Substitutions in a nanobody against a bacterial head-tail adaptor protein

The starting design was a 113-residue nanobody modelled against a bacterial head-tail adaptor protein. Every structure and binding outcome described here was computed, not measured.

Target sequence: MKAKFEEFNDGIADVCNVNGEDRLERVKTGLRFGNENVGITRHYAAQAADTRVDRVIHILRQQDIKPHQVVVIEGEQYDIDKADHIKDTLPPITKLSLIKFEKHKERDFA

Starting nanobody: QVQLQESGGGLVQAGGSLRLSCAASGNIAILDVMGWYRQAPGKEREFVAAILRSGETAYADSVKGRFTISRDNAKNTVYLQMNSLKPEDTAVYYCASGKNGYWGQGTQVTVSS

The predicted pose of the binder on its target:
């Protein structure tokens, strides 16, 4: 009987801290991720609340990832709005709710 | 159209070690996540460890620091090194992979006190 495993084939993400000089320092690199659907109800609510979640991804469970670290995907920078650590998936995952930085707000790397 | 074959199970005393192997064959190019799960009699199957093709790993809290998963992509084989074994590790260990879910037949690990 087949099991339903999460897949991690949608891209590669790096996780960064923001240092004391307001620059990015990579702390995790090359994390494979899978895309999650952003439901239409969440999309409308996020737009109305002046803060929107642009995408949700899942990675293998990483309990040390925290909100407001920065995720880099294909050169684009995202703030982590929320990190949800889920044990009941195959394998366990972390879901990251991401808000894209506008280009003028992006940081340089250290 | 993937076959998974576990090996390396057996009887071992508490504090001992075993190394499980899972060889994959068939249309293996579609495999990304490989992992180990276990089921003791009368209990639900539980996650033990997983490894991605990239080498990224995840572990259940109950095996932290004692078990190490690794893979040899050239041989299409995943290993589970189990150290400091405890009686509660006694279970049938299954290798598993893929979104469409491929499972091996399982290998018995028995840890005597």
């Amino acid at each position: 009987m087949k099991a339903k495993f999460e897949e991690f084939n949608d891209g590669i993400a790096d996780v960064c801290n923001v240092n004391g000089e307001d620059r990015l320092e990579r702390v995790k690199t090359g994390l494979r991720f899978g895309n999650e659907n952003v439901g239409i109800t969440r999309h409308y609510a996020a737009q109305a609340a002046d803060t929107r979640v642009d995408r949700v991804i899942h990675i293998l469970r990483q309990q040390d990832i925290k909100p407001h670290q920065v995720v880099v995907i294909e050169g684009e920078q995202y703030d982590i709005d929320k990190a949800d650590h889920i044990k009941d998936t195959l394998p366990p995952i972390t879901k990251l709710s991401l808000i894209k930085f506008e280009k003028h707000k992006e940081r340089d790397f250290a | 159209q993937v076959q998974l074959q576990e090996s390396g199970g057996g009887l071992v005393q508490a504090g001992g070690s075993l190394r499980l192997s899972c060889a994959a064959s068939g249309n293996i190019a579609i495999l990304d996540v490989m992992g180990w799960y276990r089921q003791a009699p009368g209990k639900e199957r539980e996650f033990v460890a997983a490894i991605l093709r990239s080498g990224e790993t995840a572990y259940a809290d109950s095996v932290k620091g004692r078990f190490t998963i690794s893979r040899d992509n050239a041989k299409n084989t995943v290993y589970l090194q189990m150290n400091s074994l405890k009686p509660e590790d006694t279970a049938v260990y299954y290798c598993a992979s893929g979104k469409n879910g491929y499972w091996g037949q399982g290998t018995q690990v028995t840890v005597s006190s």

Residues are numbered sequentially along each chain, without an antibody numbering scheme. The nanobody's framework residues Y37 and F47, with V33 in CDR1 and A50 in CDR2, covered a hydrophobic patch formed by the target's loop residues F5, F8, L90, P91 and P92. The nanobody's A96 and W103 also rested against target F5, and its K99 lay along target E7. The rest of the CDR2 contacts were with the target's strand residues L31, R32 and L60. Each mutant was built on, and compared with, the best design up to that point, called the template.

The N100L substitution in CDR3 was predicted to weaken binding. Asparagine had only grazed the target's K2 and A3, and with leucine the nanobody could not be placed reliably. Such faint contacts did not explain the loss.

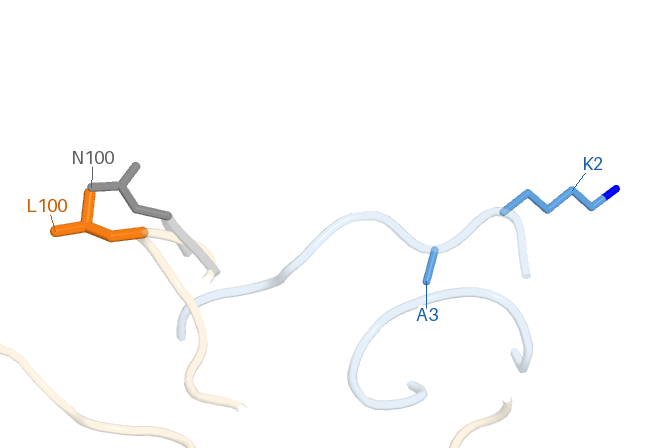
N100L is shown near target K2 and A3, with the old side chain gray, the new one orange and target residues blue, as in all the close-ups. Throughout, dashed lines are the polar contacts of just the one model drawn; the text counts only contacts that most of the models share.

Next door in CDR3, K99L came out behind in the prediction. Lysine had rested against the target's E7, whereas the leucine mutant had no dependable binding position. A long, positively charged side chain probably suited this acidic neighbor better than a branched hydrocarbon did.

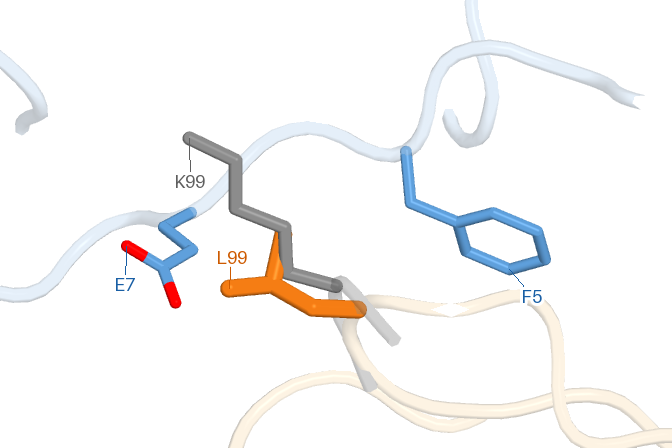
K99L is shown with target F5 and E7.

Combining S54A in CDR2 with A96P in CDR3 left predicted affinity about the same, and the template was kept. Alanine made weaker contact with target R32 than serine had, while proline stayed against target F5. The nanobody's D32 gained a hydrogen bond to target N9, but its K99 and W103 lost their contacts with target E7 and F5, respectively. These gains and losses may have cancelled.

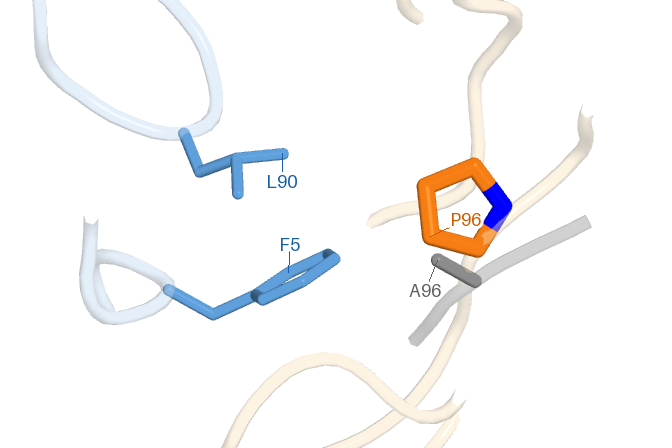
A96P is shown with target F5 and L90.

With D32N in CDR1, predicted affinity rose. Aspartate had only brushed the target's F8, N9 and R32, but asparagine formed hydrogen bonds to target E7 and N9 and to the backbone of F8. An amide can donate hydrogen bonds as well as accept them, and it carries no charge to repel E7, which probably explained the better fit. This mutant became the template.

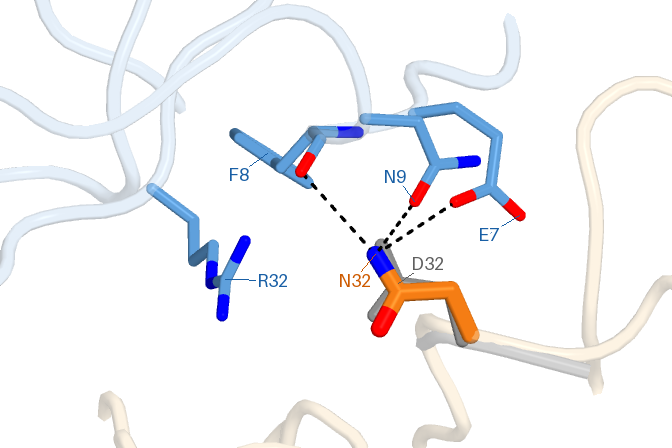
D32N is shown with target E7, F8, N9 and R32.

At the same position, N32Y was predicted to impair binding severely. Asparagine's hydrogen bonds to the target's E7 to N9 stretch gave way to an uncertain placement of the whole nanobody. The tyrosine ring was probably too bulky for a site that had held a small amide.

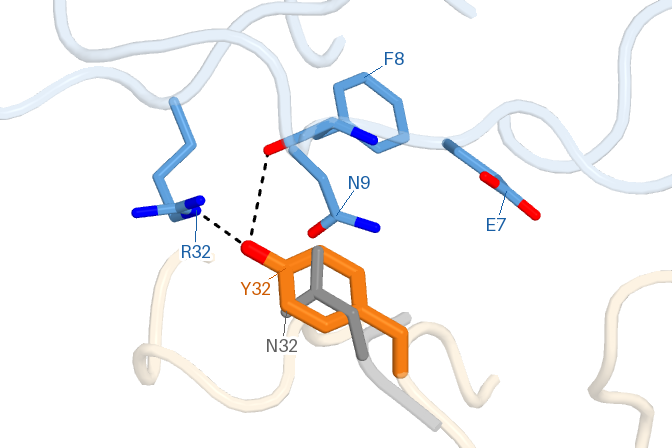
N32Y is shown with target E7, F8, N9 and R32.

The N32W mutant fell far behind in the prediction as well, and it too lacked a well-defined binding mode. Tryptophan can donate a hydrogen bond, but its large, rigid ring presumably could not reproduce asparagine's close approach to the target loop.

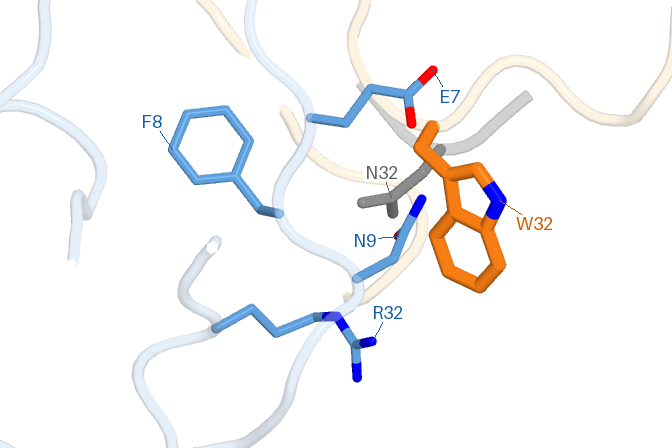
N32W is shown with target E7, F8, N9 and R32.

Pairing the reversion N32D with K99R in CDR3 lowered predicted affinity. Aspartate formed a salt bridge with target R32, and arginine stayed against target E7 and added a salt bridge to it. However, asparagine's hydrogen bonds to target E7, F8 and N9 were gone. Given the earlier D32N result, the reversion was the likelier cause, although arginine was never tested alone. New salt bridges did not guarantee a better prediction.

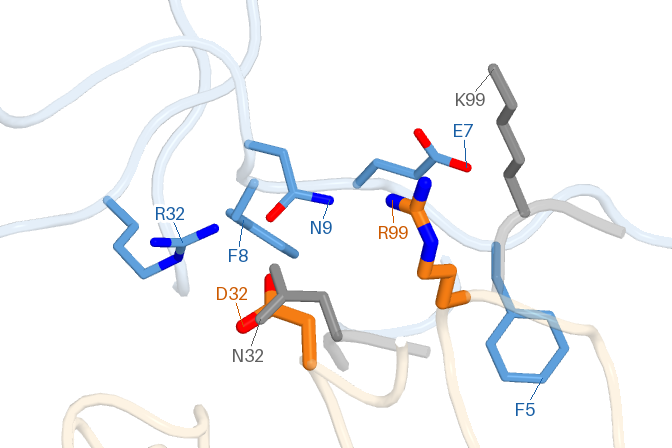
N32D and K99R are shown with target F5, E7, F8, N9 and R32.

In CDR2, A58D was predicted to strengthen binding. Alanine had contacted only target L60. Aspartate kept that contact and reached the neighboring R61, forming a salt bridge. The nanobody's Y59 gained a backbone hydrogen bond to the same arginine, and its N32 and V33 gained backbone hydrogen bonds to target E7, while its L52 lost contact with target L60. The charge pair may have helped seat both CDR1 and CDR2. D58 joined N32 in the template.

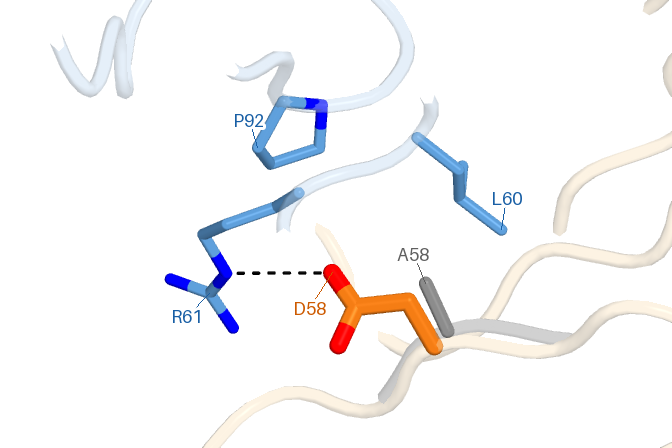
A58D is shown with target L60, R61 and P92.

A29S in CDR1 made no appreciable difference to predicted binding and was not retained. Neither alanine nor serine touched the target consistently, so the added hydroxyl apparently had no partner there.

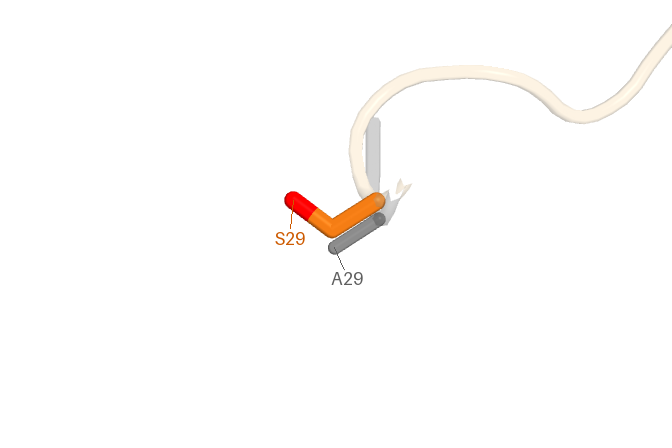
A29S is shown with no target residue close enough to be drawn.

Predicted affinity fell steeply when L52K in CDR2 was combined with K99M in CDR3. Leucine had nestled against target F8 and R32, while lysine 99 only lightly touched F5 and E7 in this template. The mutant could not be positioned with confidence. Placing a positive charge beside target R32 and removing one near target E7 were both plausible causes, and their effects could not be separated.

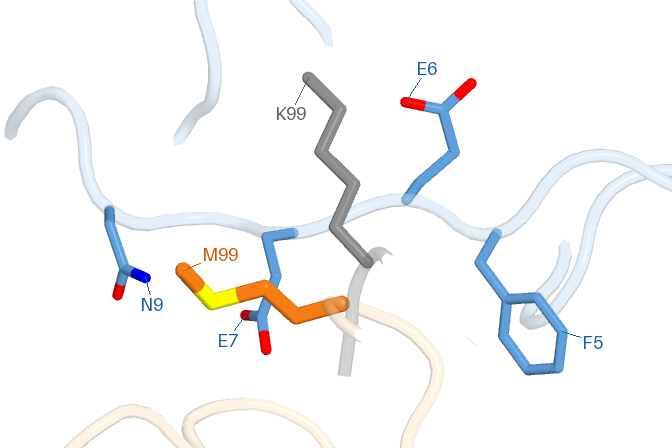
K99M is shown with target F5, E6, E7 and N9, with the mutant laid onto the template's pose.

I30K in CDR1 together with S54D in CDR2 came out ahead in the prediction. Isoleucine had only skimmed target E7 and N9, whereas lysine made a backbone hydrogen bond to N9, although the nanobody's N32 lost its own bond to that residue. At position 54, serine's faint contact with target R32 became an aspartate salt bridge. That charge pairing offered a plausible explanation, but neither substitution was tested alone. Both were carried into the template.

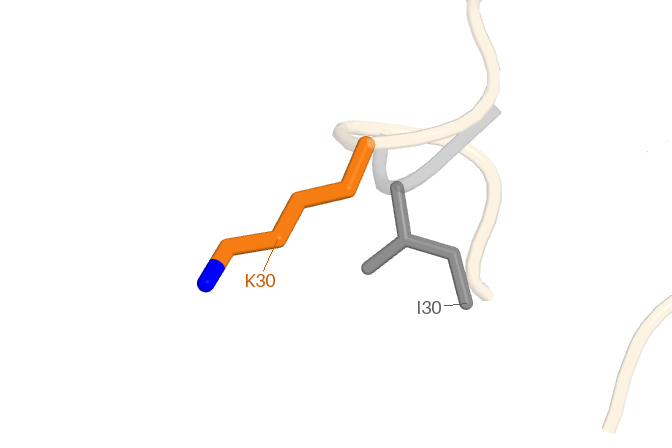
I30K is shown with no target residue close enough to be drawn.

The CDR3 substitution N100T was predicted to weaken binding greatly. Neither side chain made a lasting contact with the target. Elsewhere, the nanobody's N32 regained its hydrogen bond to target N9, and its F47 lost contact with target P91. These shifts hardly accounted for so large a drop. Since leucine had also fared poorly here, asparagine may have supported the shape of CDR3.

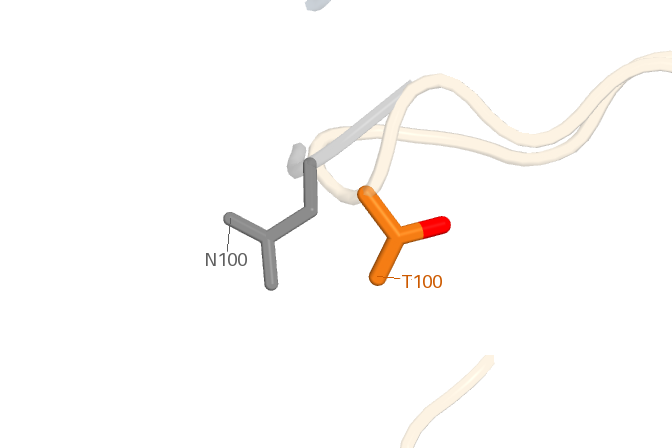
N100T is shown with no target residue close enough to be drawn.

A mutant carrying L52F in CDR2 and G101A in CDR3 came out far behind in the prediction. In the template, leucine sat against target F8 and R32, and glycine just reached target F5. No reliable arrangement emerged for the mutant. Phenylalanine may have crowded its neighbors, or alanine may have restricted a backbone that needed glycine's flexibility.

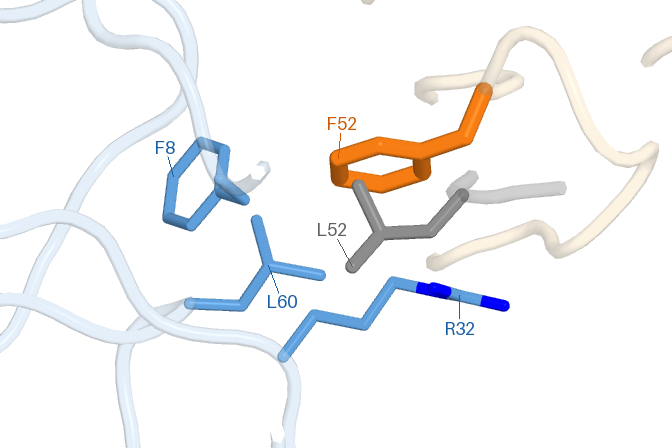
L52F is shown with target F8, R32 and L60.

L31T in CDR1 plus E56L in CDR2 was predicted to impair binding. Threonine lost leucine's marginal contact with target E7. Glutamate 56 had lain against target L31 and hydrogen-bonded to the backbone of target R32, but leucine, whose side chain cannot form such a bond, contacted target L60 and Q62 instead. The nanobody's L52 regained contact with target L60, while its K30, N32 and V33 lost their backbone hydrogen bonds to target N9 and E7. The added hydrophobic contact apparently did not repay the lost polar ones.

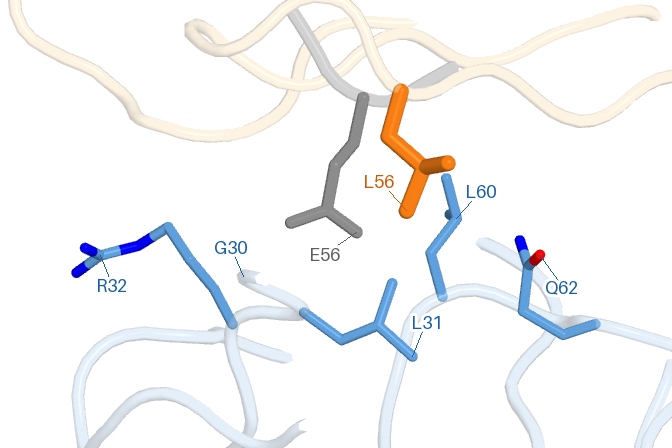
E56L is shown with target G30, L31, R32, L60 and Q62.

When L31T was paired with K99I in CDR3, predicted affinity fell sharply. Both original residues had touched target E7, the leucine only lightly, and the mutant's placement was uncertain. The preceding mutant had stayed docked with L31T, and K99L alone had been unfavorable, so suspicion fell mainly on the loss of lysine.

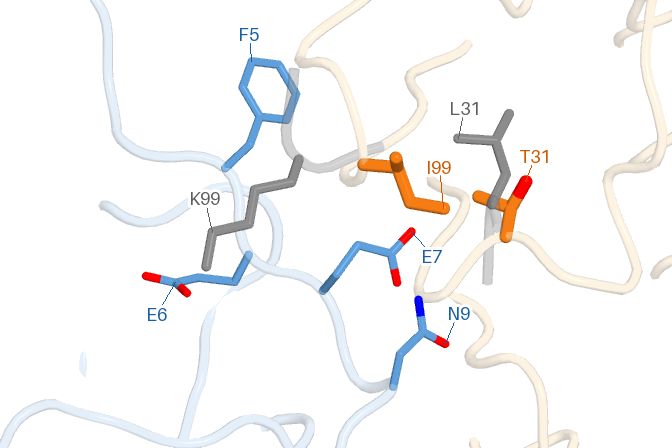
K99I and L31T are shown with target F5, E6, E7 and N9, with the mutant laid onto the template's pose.

K30G in CDR1 with the reversion D58A in CDR2 was predicted to weaken binding. Glycine kept the backbone hydrogen bond to target N9, showing that this bond did not require lysine. Alanine still touched target L60 but lost the salt bridge to R61. The nanobody's Y59 also lost its bond to R61 and its A96 came away from target F5, while its L52 returned to target L60. This largely reversed the changes seen with A58D, suggesting that the missing aspartate was mainly responsible.

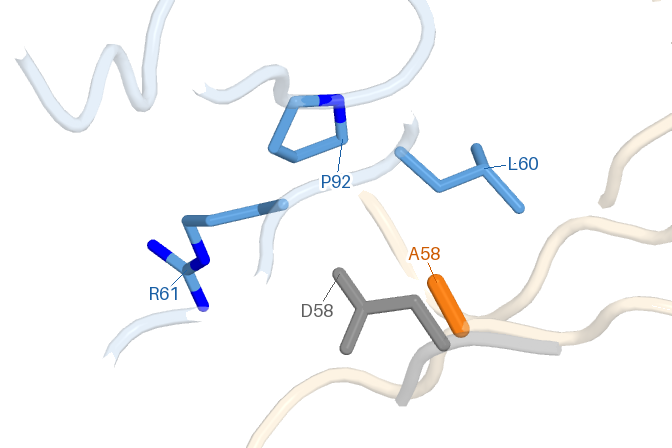
D58A is shown with target L60, R61 and P92.

The best design overall carried I30K, D32N, S54D and A58D. It came out far ahead of the starting nanobody in the prediction, with a confidently modelled interface.

Final nanobody: QVQLQESGGGLVQAGGSLRLSCAASGNIAKLNVMGWYRQAPGKEREFVAAILRDGETDYADSVKGRFTISRDNAKNTVYLQMNSLKPEDTAVYYCASGKNGYWGQGTQVTVSS

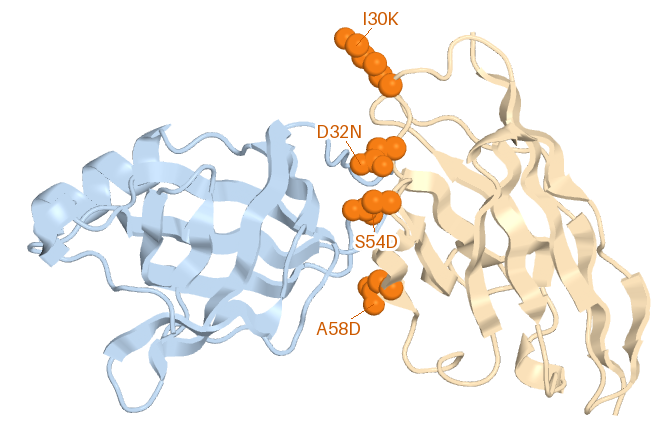
The whole final complex is shown with the target pale blue, the nanobody pale orange and the side chains that differ from the start as orange spheres.

For this target, the predictions favored a hydrophobic core bordered by well-matched polar contacts. The nanobody's V33, Y37, F47, A50, L52, A96 and W103 covered the target's F5, F8 and L90 to P92, although most of these nanobody positions were never varied. Along the target's E7 to N9 loop, the predictions preferred a small, neutral amide at nanobody position 32, supported by backbone hydrogen bonds from CDR1. In CDR2 they favored acidic side chains: D58 facing target R61 and, on less direct evidence, D54 facing target R32 and E56 bonding to its backbone.

The predictions argued against aromatic rings or aspartate at nanobody position 32, hydrophobic replacements for K99, and leucine or threonine in place of N100, even though that residue made little or no contact. Changes to the nanobody's L52, E56 and G101 were also disfavored, but only in double mutants, which left their individual importance less certain.